The target is putative copper-exporting P-type ATPase A from Methanosarcinaceae, or possibly one domain of it: MTQEIININGMMCGHCQATVEKAIKAVKGVKNVKVDLEKKQAAVEYDDAATDMSKIKKAVTDAGYEVVV

The starting nanobody, numbered sequentially along its chain, is: QVQLVESGGGLVQAGGSLTLSCVASGRTDSLENMGWFRQAPGKEREFVAAIILVFDRTNYADSVKGRFTISRDDAKNTVYLQMNSLKPEETAVYYCAASLHINYRRLREEPDYWGQGTQVTVSS

Here is the predicted structure of the unmutated complex.
Amino acid sequence: MTQEIININGMMCGHCQATVEKAIKAVKGVKNVKVDLEKKQAAVEYDDAATDMSKIKKAVTDAGYEVVV
Amino acid sequence: QVQLVESGGGLVQAGGSLTLSCVASGRTDSLENMGWFRQAPGKEREFVAAIILVFDRTNYADSVKGRFTISRDDAKNTVYLQMNSLKPEETAVYYCAASLHINYRRLREEPDYWGQGTQVTVSS
Repeated sequence: MTQEIININGMMCGHCQATVEKAIKAVKGVKNVKVDLEKKQAAVEYDDAATDMSKIKKAVTDAGYEVVV
Repeated sequence: QVQLVESGGGLVQAGGSLTLSCVASGRTDSLENMGWFRQAPGKEREFVAAIILVFDRTNYADSVKGRFTISRDDAKNTVYLQMNSLKPEETAVYYCAASLHINYRRLREEPDYWGQGTQVTVSS
């Protein structure tokens, strides 16, 4: 089980928070996600045998939000 | 800067219970992990328990599972260690620790902040 922080631009409101959380939760292997609008971050807990940060970051960009490196 | 202050240590009889508290102050919004370590006389400091604050995900050393519980205040500045069924070999200085990194291994291996410690003495 691994935990990572993703920095995300473009989340302006609670609807954006819910959209990003839903997109990340849909990735197989993600156990927990929490979006913080003030920090512009998603905290993610995932099984690194089932998925990786590349797939999780892609889910964020597919939902229409920019991942900051 | 973060400061960690432990409290709640003391003398307790074997089989007894004790609750430790750790209050964080300063730039506490940057903390991702908090936990407890202990150091018995003449021994190396060892991990006891940790909590990933955003997920309330708890981790314990095998020696304390089922007897110790780590928890946090909703206000997010305080973590607790409830210690039940205490054994004489658990006599030690208990230290609060905190990490700026969300990965719990970072807390176990290299915490960013340490408290001053609180003495727990378990008499037989």

The structures here are computer models, and every binding outcome is predicted from them rather than measured.

The first mutant, F55Y, adds a hydroxyl to a CDR2 ring that lies against target strand residues N32, V33, K34, A43, V44 and E45. It ranks worse than the starting design, which remains the parent sequence. No reliable binding pose emerges, but the site may lack room or a hydrogen-bond partner for the hydroxyl.

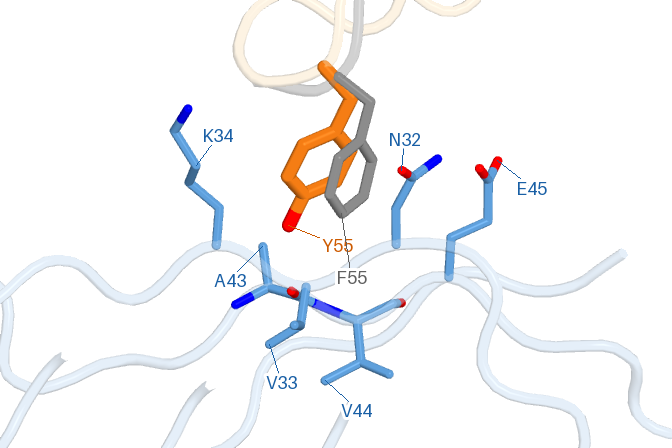
F55Y, overlaid on the parent's pose beside target N32–K34 and A43–E45, with the old side chain gray, the new one orange and target residues blue. In every panel, a dashed line is a polar contact in that particular model; the discussion ignores those that don't recur across predictions.

I52A, R57V and Y104W come together. In CDR2, I52 rests on target Q3 and R57 forms a salt bridge with target E45, while in CDR3, Y104 makes a backbone hydrogen bond to Q3. The combination is expected to hurt and is dropped. Its placement is uncertain, and although valine cannot form the salt bridge, no single change can be blamed.

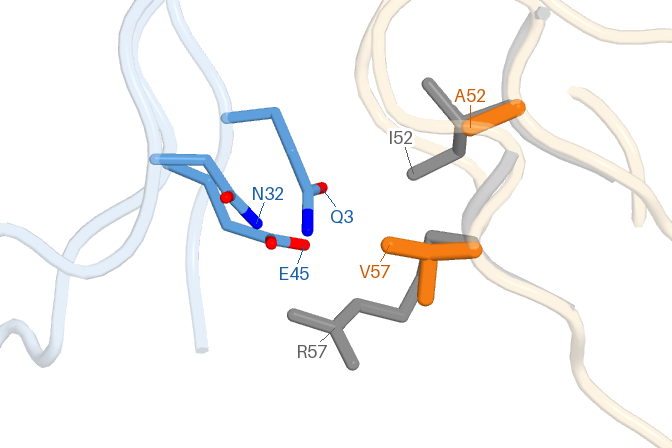
R57V and I52A, overlaid on the parent's pose near target Q3, N32 and E45.

In CDR1, E32Y replaces a glutamate that only grazes target K39. This change is predicted to stabilize the complex and enters the parent sequence. The tyrosine packs against target I5 and hydrogen-bonds to target Q41. It probably suits the spot because it offers a nonpolar ring to the isoleucine and a polar tip to the glutamine.

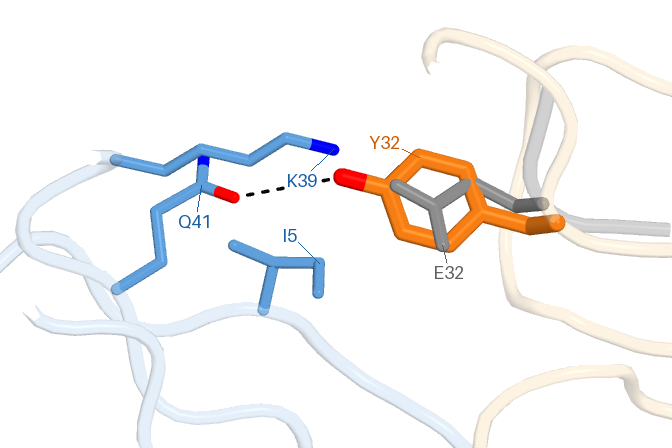
E32Y with target I5, K39 and Q41.

Y104E puts an acid at the CDR3 position that holds target Q3 through a backbone hydrogen bond. The mutant ranks better and is carried forward. Glutamate keeps that bond, adds another to Q3 and packs against it. The closer engagement seems to outweigh the cost of bringing a negative charge near target E45.

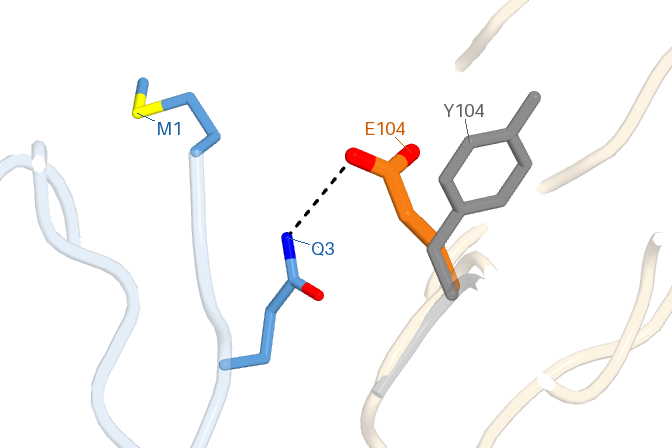
Y104E with target M1 and Q3.

T58P in CDR2 joins R105K and L107F in CDR3, all at positions without steady target contact. Together they are expected to help, and all three are kept. P58 and F107 still make no lasting contact and K105 just brushes target M1, but the binder's unchanged N103 gains a hydrogen bond to target T2. A subtle shift in loop shape could be responsible, though it cannot be traced to one change.

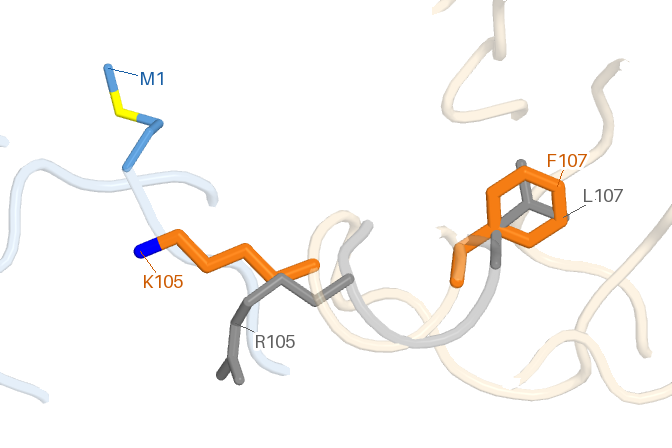
R105K and L107F with target M1.

F55Y returns alongside R57N and I102N. These alter the ring lying across the target's strands, the arginine paired with target E45, and a CDR3 isoleucine packed on target Q3, E4 and I5. The mutant ranks far worse and is discarded. The model cannot place it with confidence, plausibly because it loses a charge pair while making its hydrophobic contacts more polar.

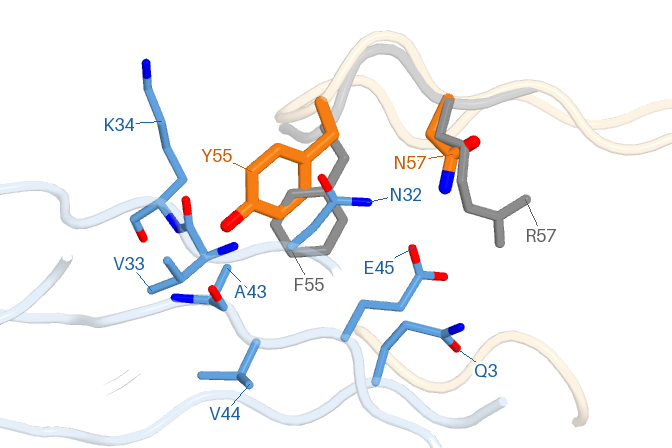
F55Y and R57N, overlaid on the parent's pose near target Q3, N32–K34 and A43–E45.

I102V, E104S and K105G shorten the CDR3 side chains that meet, respectively, target Q3 to I5, Q3 and the edge of M1. The set is predicted to destabilize the complex, so the parent sequence stands. Valine touches the same residues as isoleucine. Serine keeps the hydrogen bonds to Q3 and removes the charge near E45 but no longer packs on Q3, and glycine loses M1. Thinner packing overall is a possible cause.

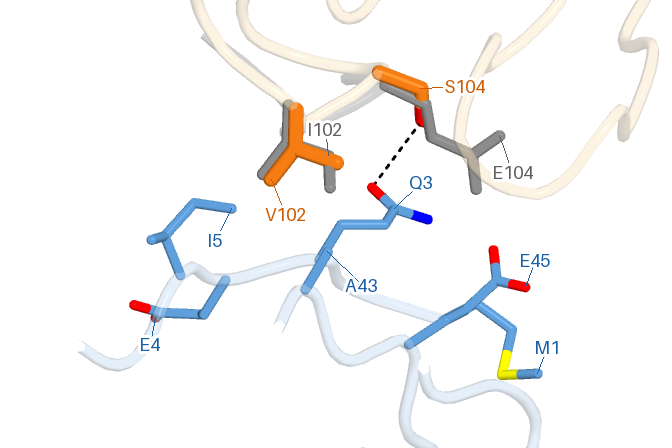
I102V and E104S with target M1, Q3–I5, A43 and E45.

Y32F, F55M and R57L take away the hydroxyl at the target Q41 contact, the ring beside target A43 and V44, and the charge facing target E45. They are expected to hurt greatly and are not kept. No dependable pose is found. All three replacements are hydrophobic, which suggests that nonpolar bulk is no substitute for matched shape and polar partners.

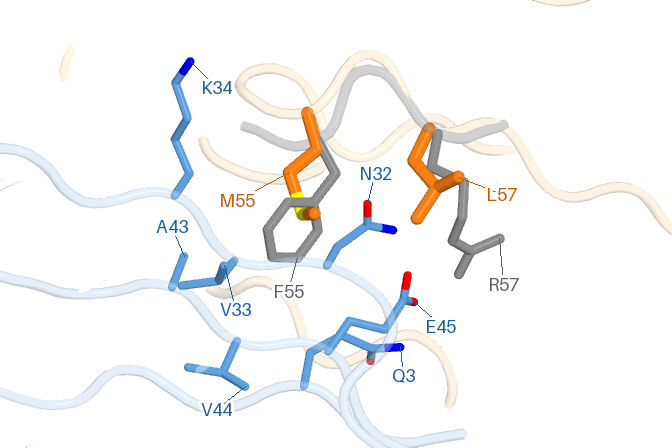
F55M and R57L, overlaid on the parent's pose near target Q3, N32–K34 and A43–E45.

R57K exchanges one positive side chain for another where the binder packs on target E45 and forms a salt bridge with it. The mutant ranks worse, and arginine stays. Lysine preserves both interactions, so the contacts do not explain the difference. Arginine's broad, flat guanidinium group may simply meet the carboxylate with better geometry.

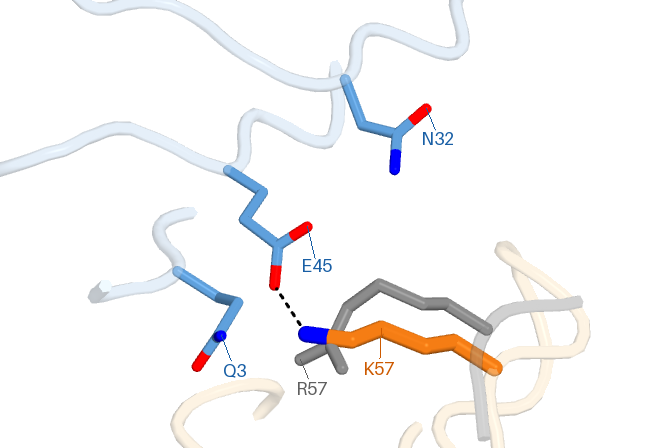
R57K with target Q3, N32 and E45.

I102T places a smaller, hydroxyl-bearing residue where isoleucine covers target Q3, E4 and I5. The change is predicted to destabilize the complex severely and is rejected. The binder's position becomes uncertain. Threonine is nearly the shape of valine, which held these contacts in an earlier mutant, so polarity is a likelier problem than size alone.

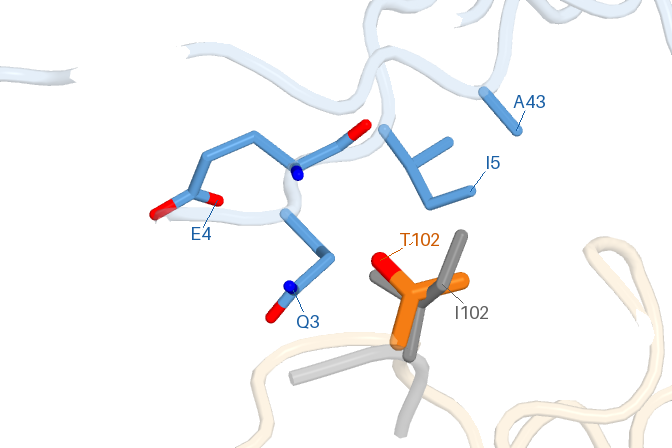
I102T with target Q3–I5 and A43.

D29N neutralizes a CDR1 aspartate that makes a backbone hydrogen bond to K39, in a target loop. The mutant ranks about level with the parent sequence, which is left as it is. Asparagine keeps the bond, as one would expect of a contact that does not rely on side-chain charge.

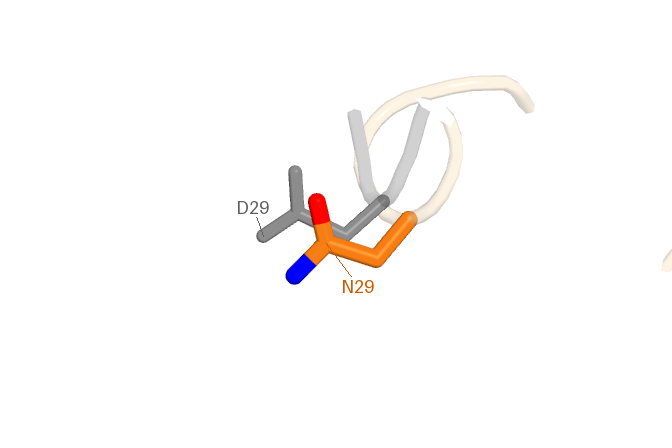
D29N, with no target residue near enough to be drawn.

I102Y, N103Q and E104H rewrite the CDR3 stretch that runs along target T2 to I5, where N103 bonds to T2 and E104 to Q3. This mutant ranks far worse and is set aside. It yields no trustworthy pose. Larger side chains may crowd the target strand, but their individual effects cannot be separated.

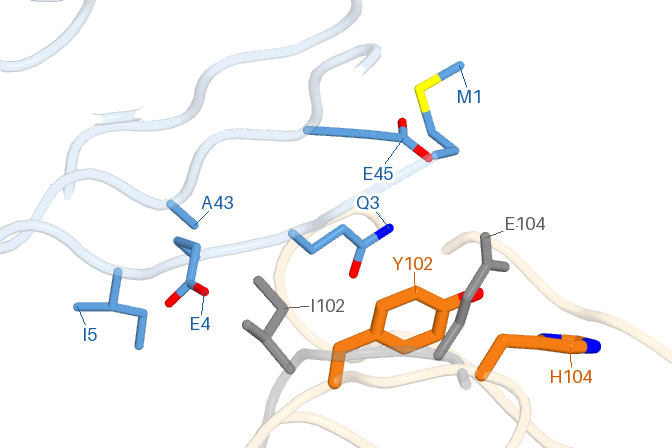
I102Y and E104H with target M1, Q3–I5, A43 and E45.

E109R reverses the charge of a CDR3 residue that has no sustained contact with the target. It is expected to make little difference and is not adopted. Arginine finds no partner either, so the position probably lies outside the interface.

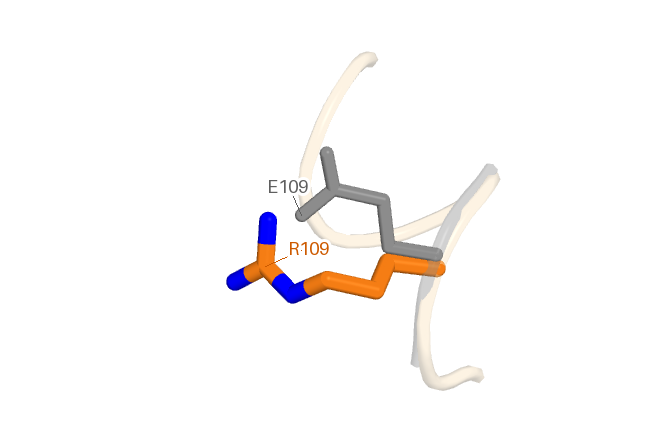
E109R, with no target residue within drawing range.

I52H brings a polar ring to the CDR2 position resting on target Q3. The prediction is a strongly destabilized complex, and isoleucine is retained. Histidine still touches Q3, and the binder's F55 now does too, but V54 loses its packing on target A43 and E104 loses its additional hydrogen bond to Q3. The ring appears to disturb its neighbors, so a contact can survive while the fit around it deteriorates.

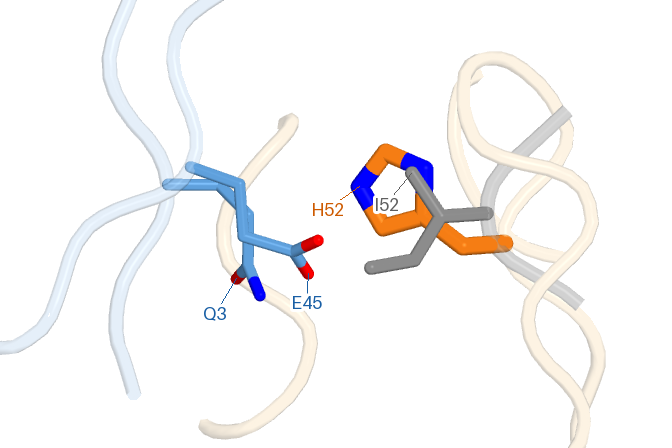
I52H with target Q3 and E45.

Y32N, F55S and K105R replace the tyrosine on target I5 and Q41, the phenylalanine across the target's strands, and the lysine skimming target M1. The mutant ranks far worse and goes no further. With no credible pose to inspect, the loss of both aromatic surfaces is the natural suspect, especially as earlier parent sequences carried R105.

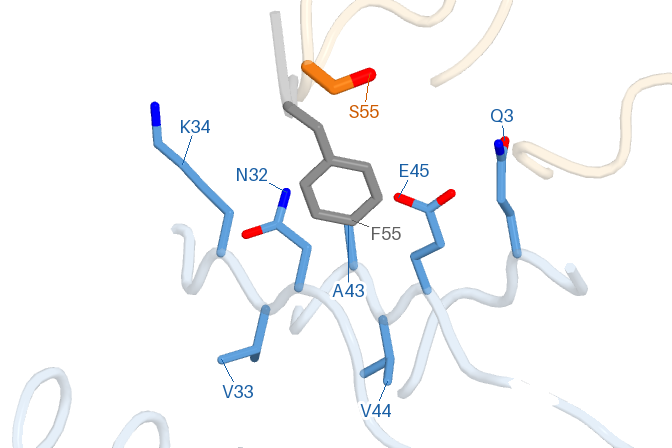
F55S with target Q3, N32–K34 and A43–E45.

R57S cuts back the side chain that lies along target E45 and pairs with its charge. This is expected to hurt, and the parent sequence is unchanged. Serine makes no steady contact, and the binder's E104 again loses its additional hydrogen bond to target Q3. Read alongside R57K, the result suggests that the site rewards arginine's reach and shape, and that a positive charge alone is insufficient.

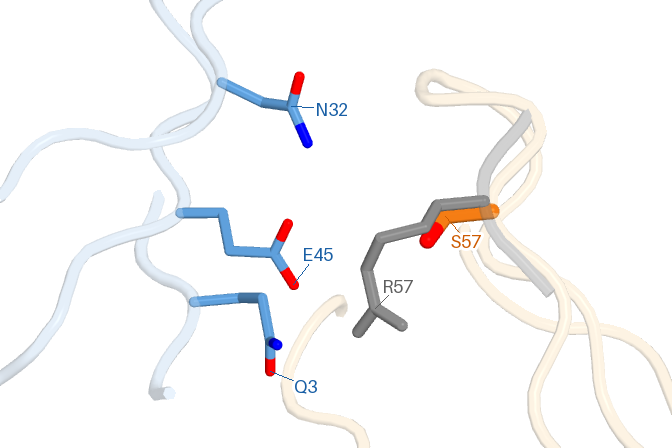
R57S with target Q3, N32 and E45.

D29N reappears with S30D in CDR1 and H101D in CDR3. Of the old residues, only D29 engages the target, through its backbone bond to K39. The mutant ranks better and becomes the parent sequence. N29 keeps that bond, D30 forms a salt bridge with K39, and D101 makes no persistent contact. Since D29N alone was neutral, the new charge pair is a plausible explanation, but S30D is never tested apart from the other changes.

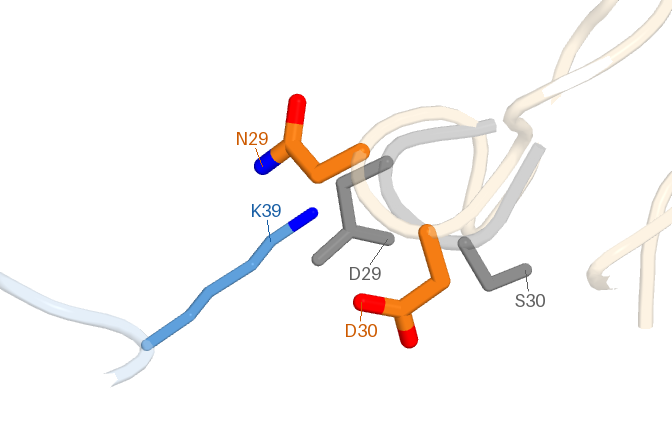
D29N and S30D with target K39.

Y32K, F55L and I102R alter the main packing residues of all three loops. Y32 meets target I5 and Q41, F55 now covers N32, V33 and A43 to E45, and I102 spans Q3 to I5 plus A43. A large destabilization of the complex is predicted, and the changes are dropped. The docking is unresolved, though charged groups and a smaller residue at 55 would likely fit these packing sites poorly.

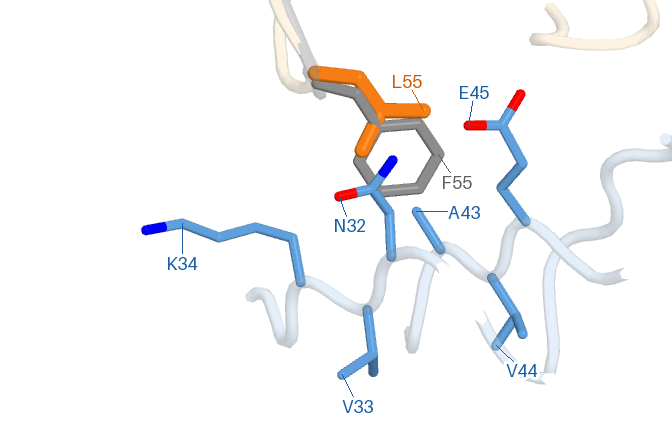
F55L, overlaid on the parent's pose beside target N32–K34 and A43–E45.

E104Y restores the original tyrosine where glutamate packs on target Q3 and hydrogen-bonds to it, close to target E45. The reversion ranks worse, so glutamate stays. Only the backbone bond remains, supporting the inference that glutamate's fuller contact with Q3 is worth the nearby like charge.

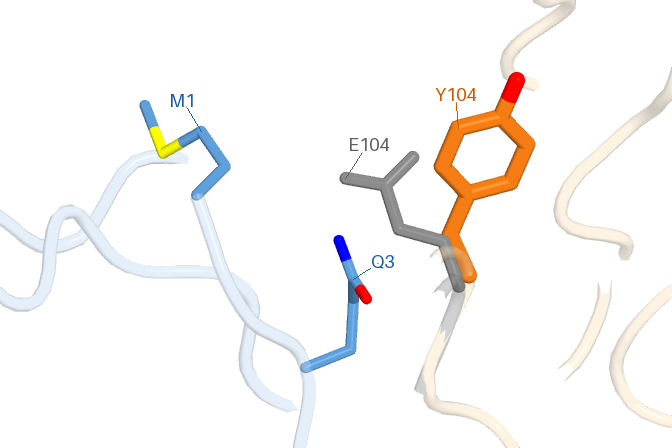
E104Y with target M1 and Q3.

The best design overall carries D29N, S30D, E32Y, T58P, H101D, Y104E, R105K and L107F. It ranks far better than the start, and its interface is modeled with confidence.

Its sequence is: QVQLVESGGGLVQAGGSLTLSCVASGRTNDLYNMGWFRQAPGKEREFVAAIILVFDRPNYADSVKGRFTISRDDAKNTVYLQMNSLKPEETAVYYCAASLDINEKRFREEPDYWGQGTQVTVSS

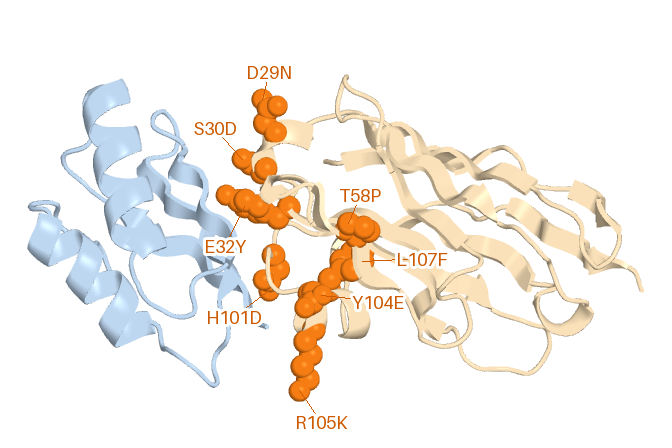
The final complex, with the target pale blue, the binder pale orange and side chains that differ from the start shown as orange spheres.

The predictions favor a binder that covers the target's strands with well-fitted nonpolar side chains: phenylalanine at 55 over target N32, V33 and A43 to E45, isoleucine at 102 along Q3 to I5 and A43, and isoleucine at 52 against Q3. The binder's V54, never varied, extends this surface to target K34 and A43.

Around that core, they favor specific polar partners: tyrosine at 32 for target I5 and Q41, arginine at 57 for E45, and glutamate at 104 for Q3. Aspartate at 30 for target K39 and asparagine at 103 for T2 also belong to the favored interface, although their separate contributions are untested. Positions 29 and 109 tolerate the charge changes tried. The models argue against polar replacements at 52, 55 and 102, against exchanging R57 even for lysine, and against tyrosine at 104.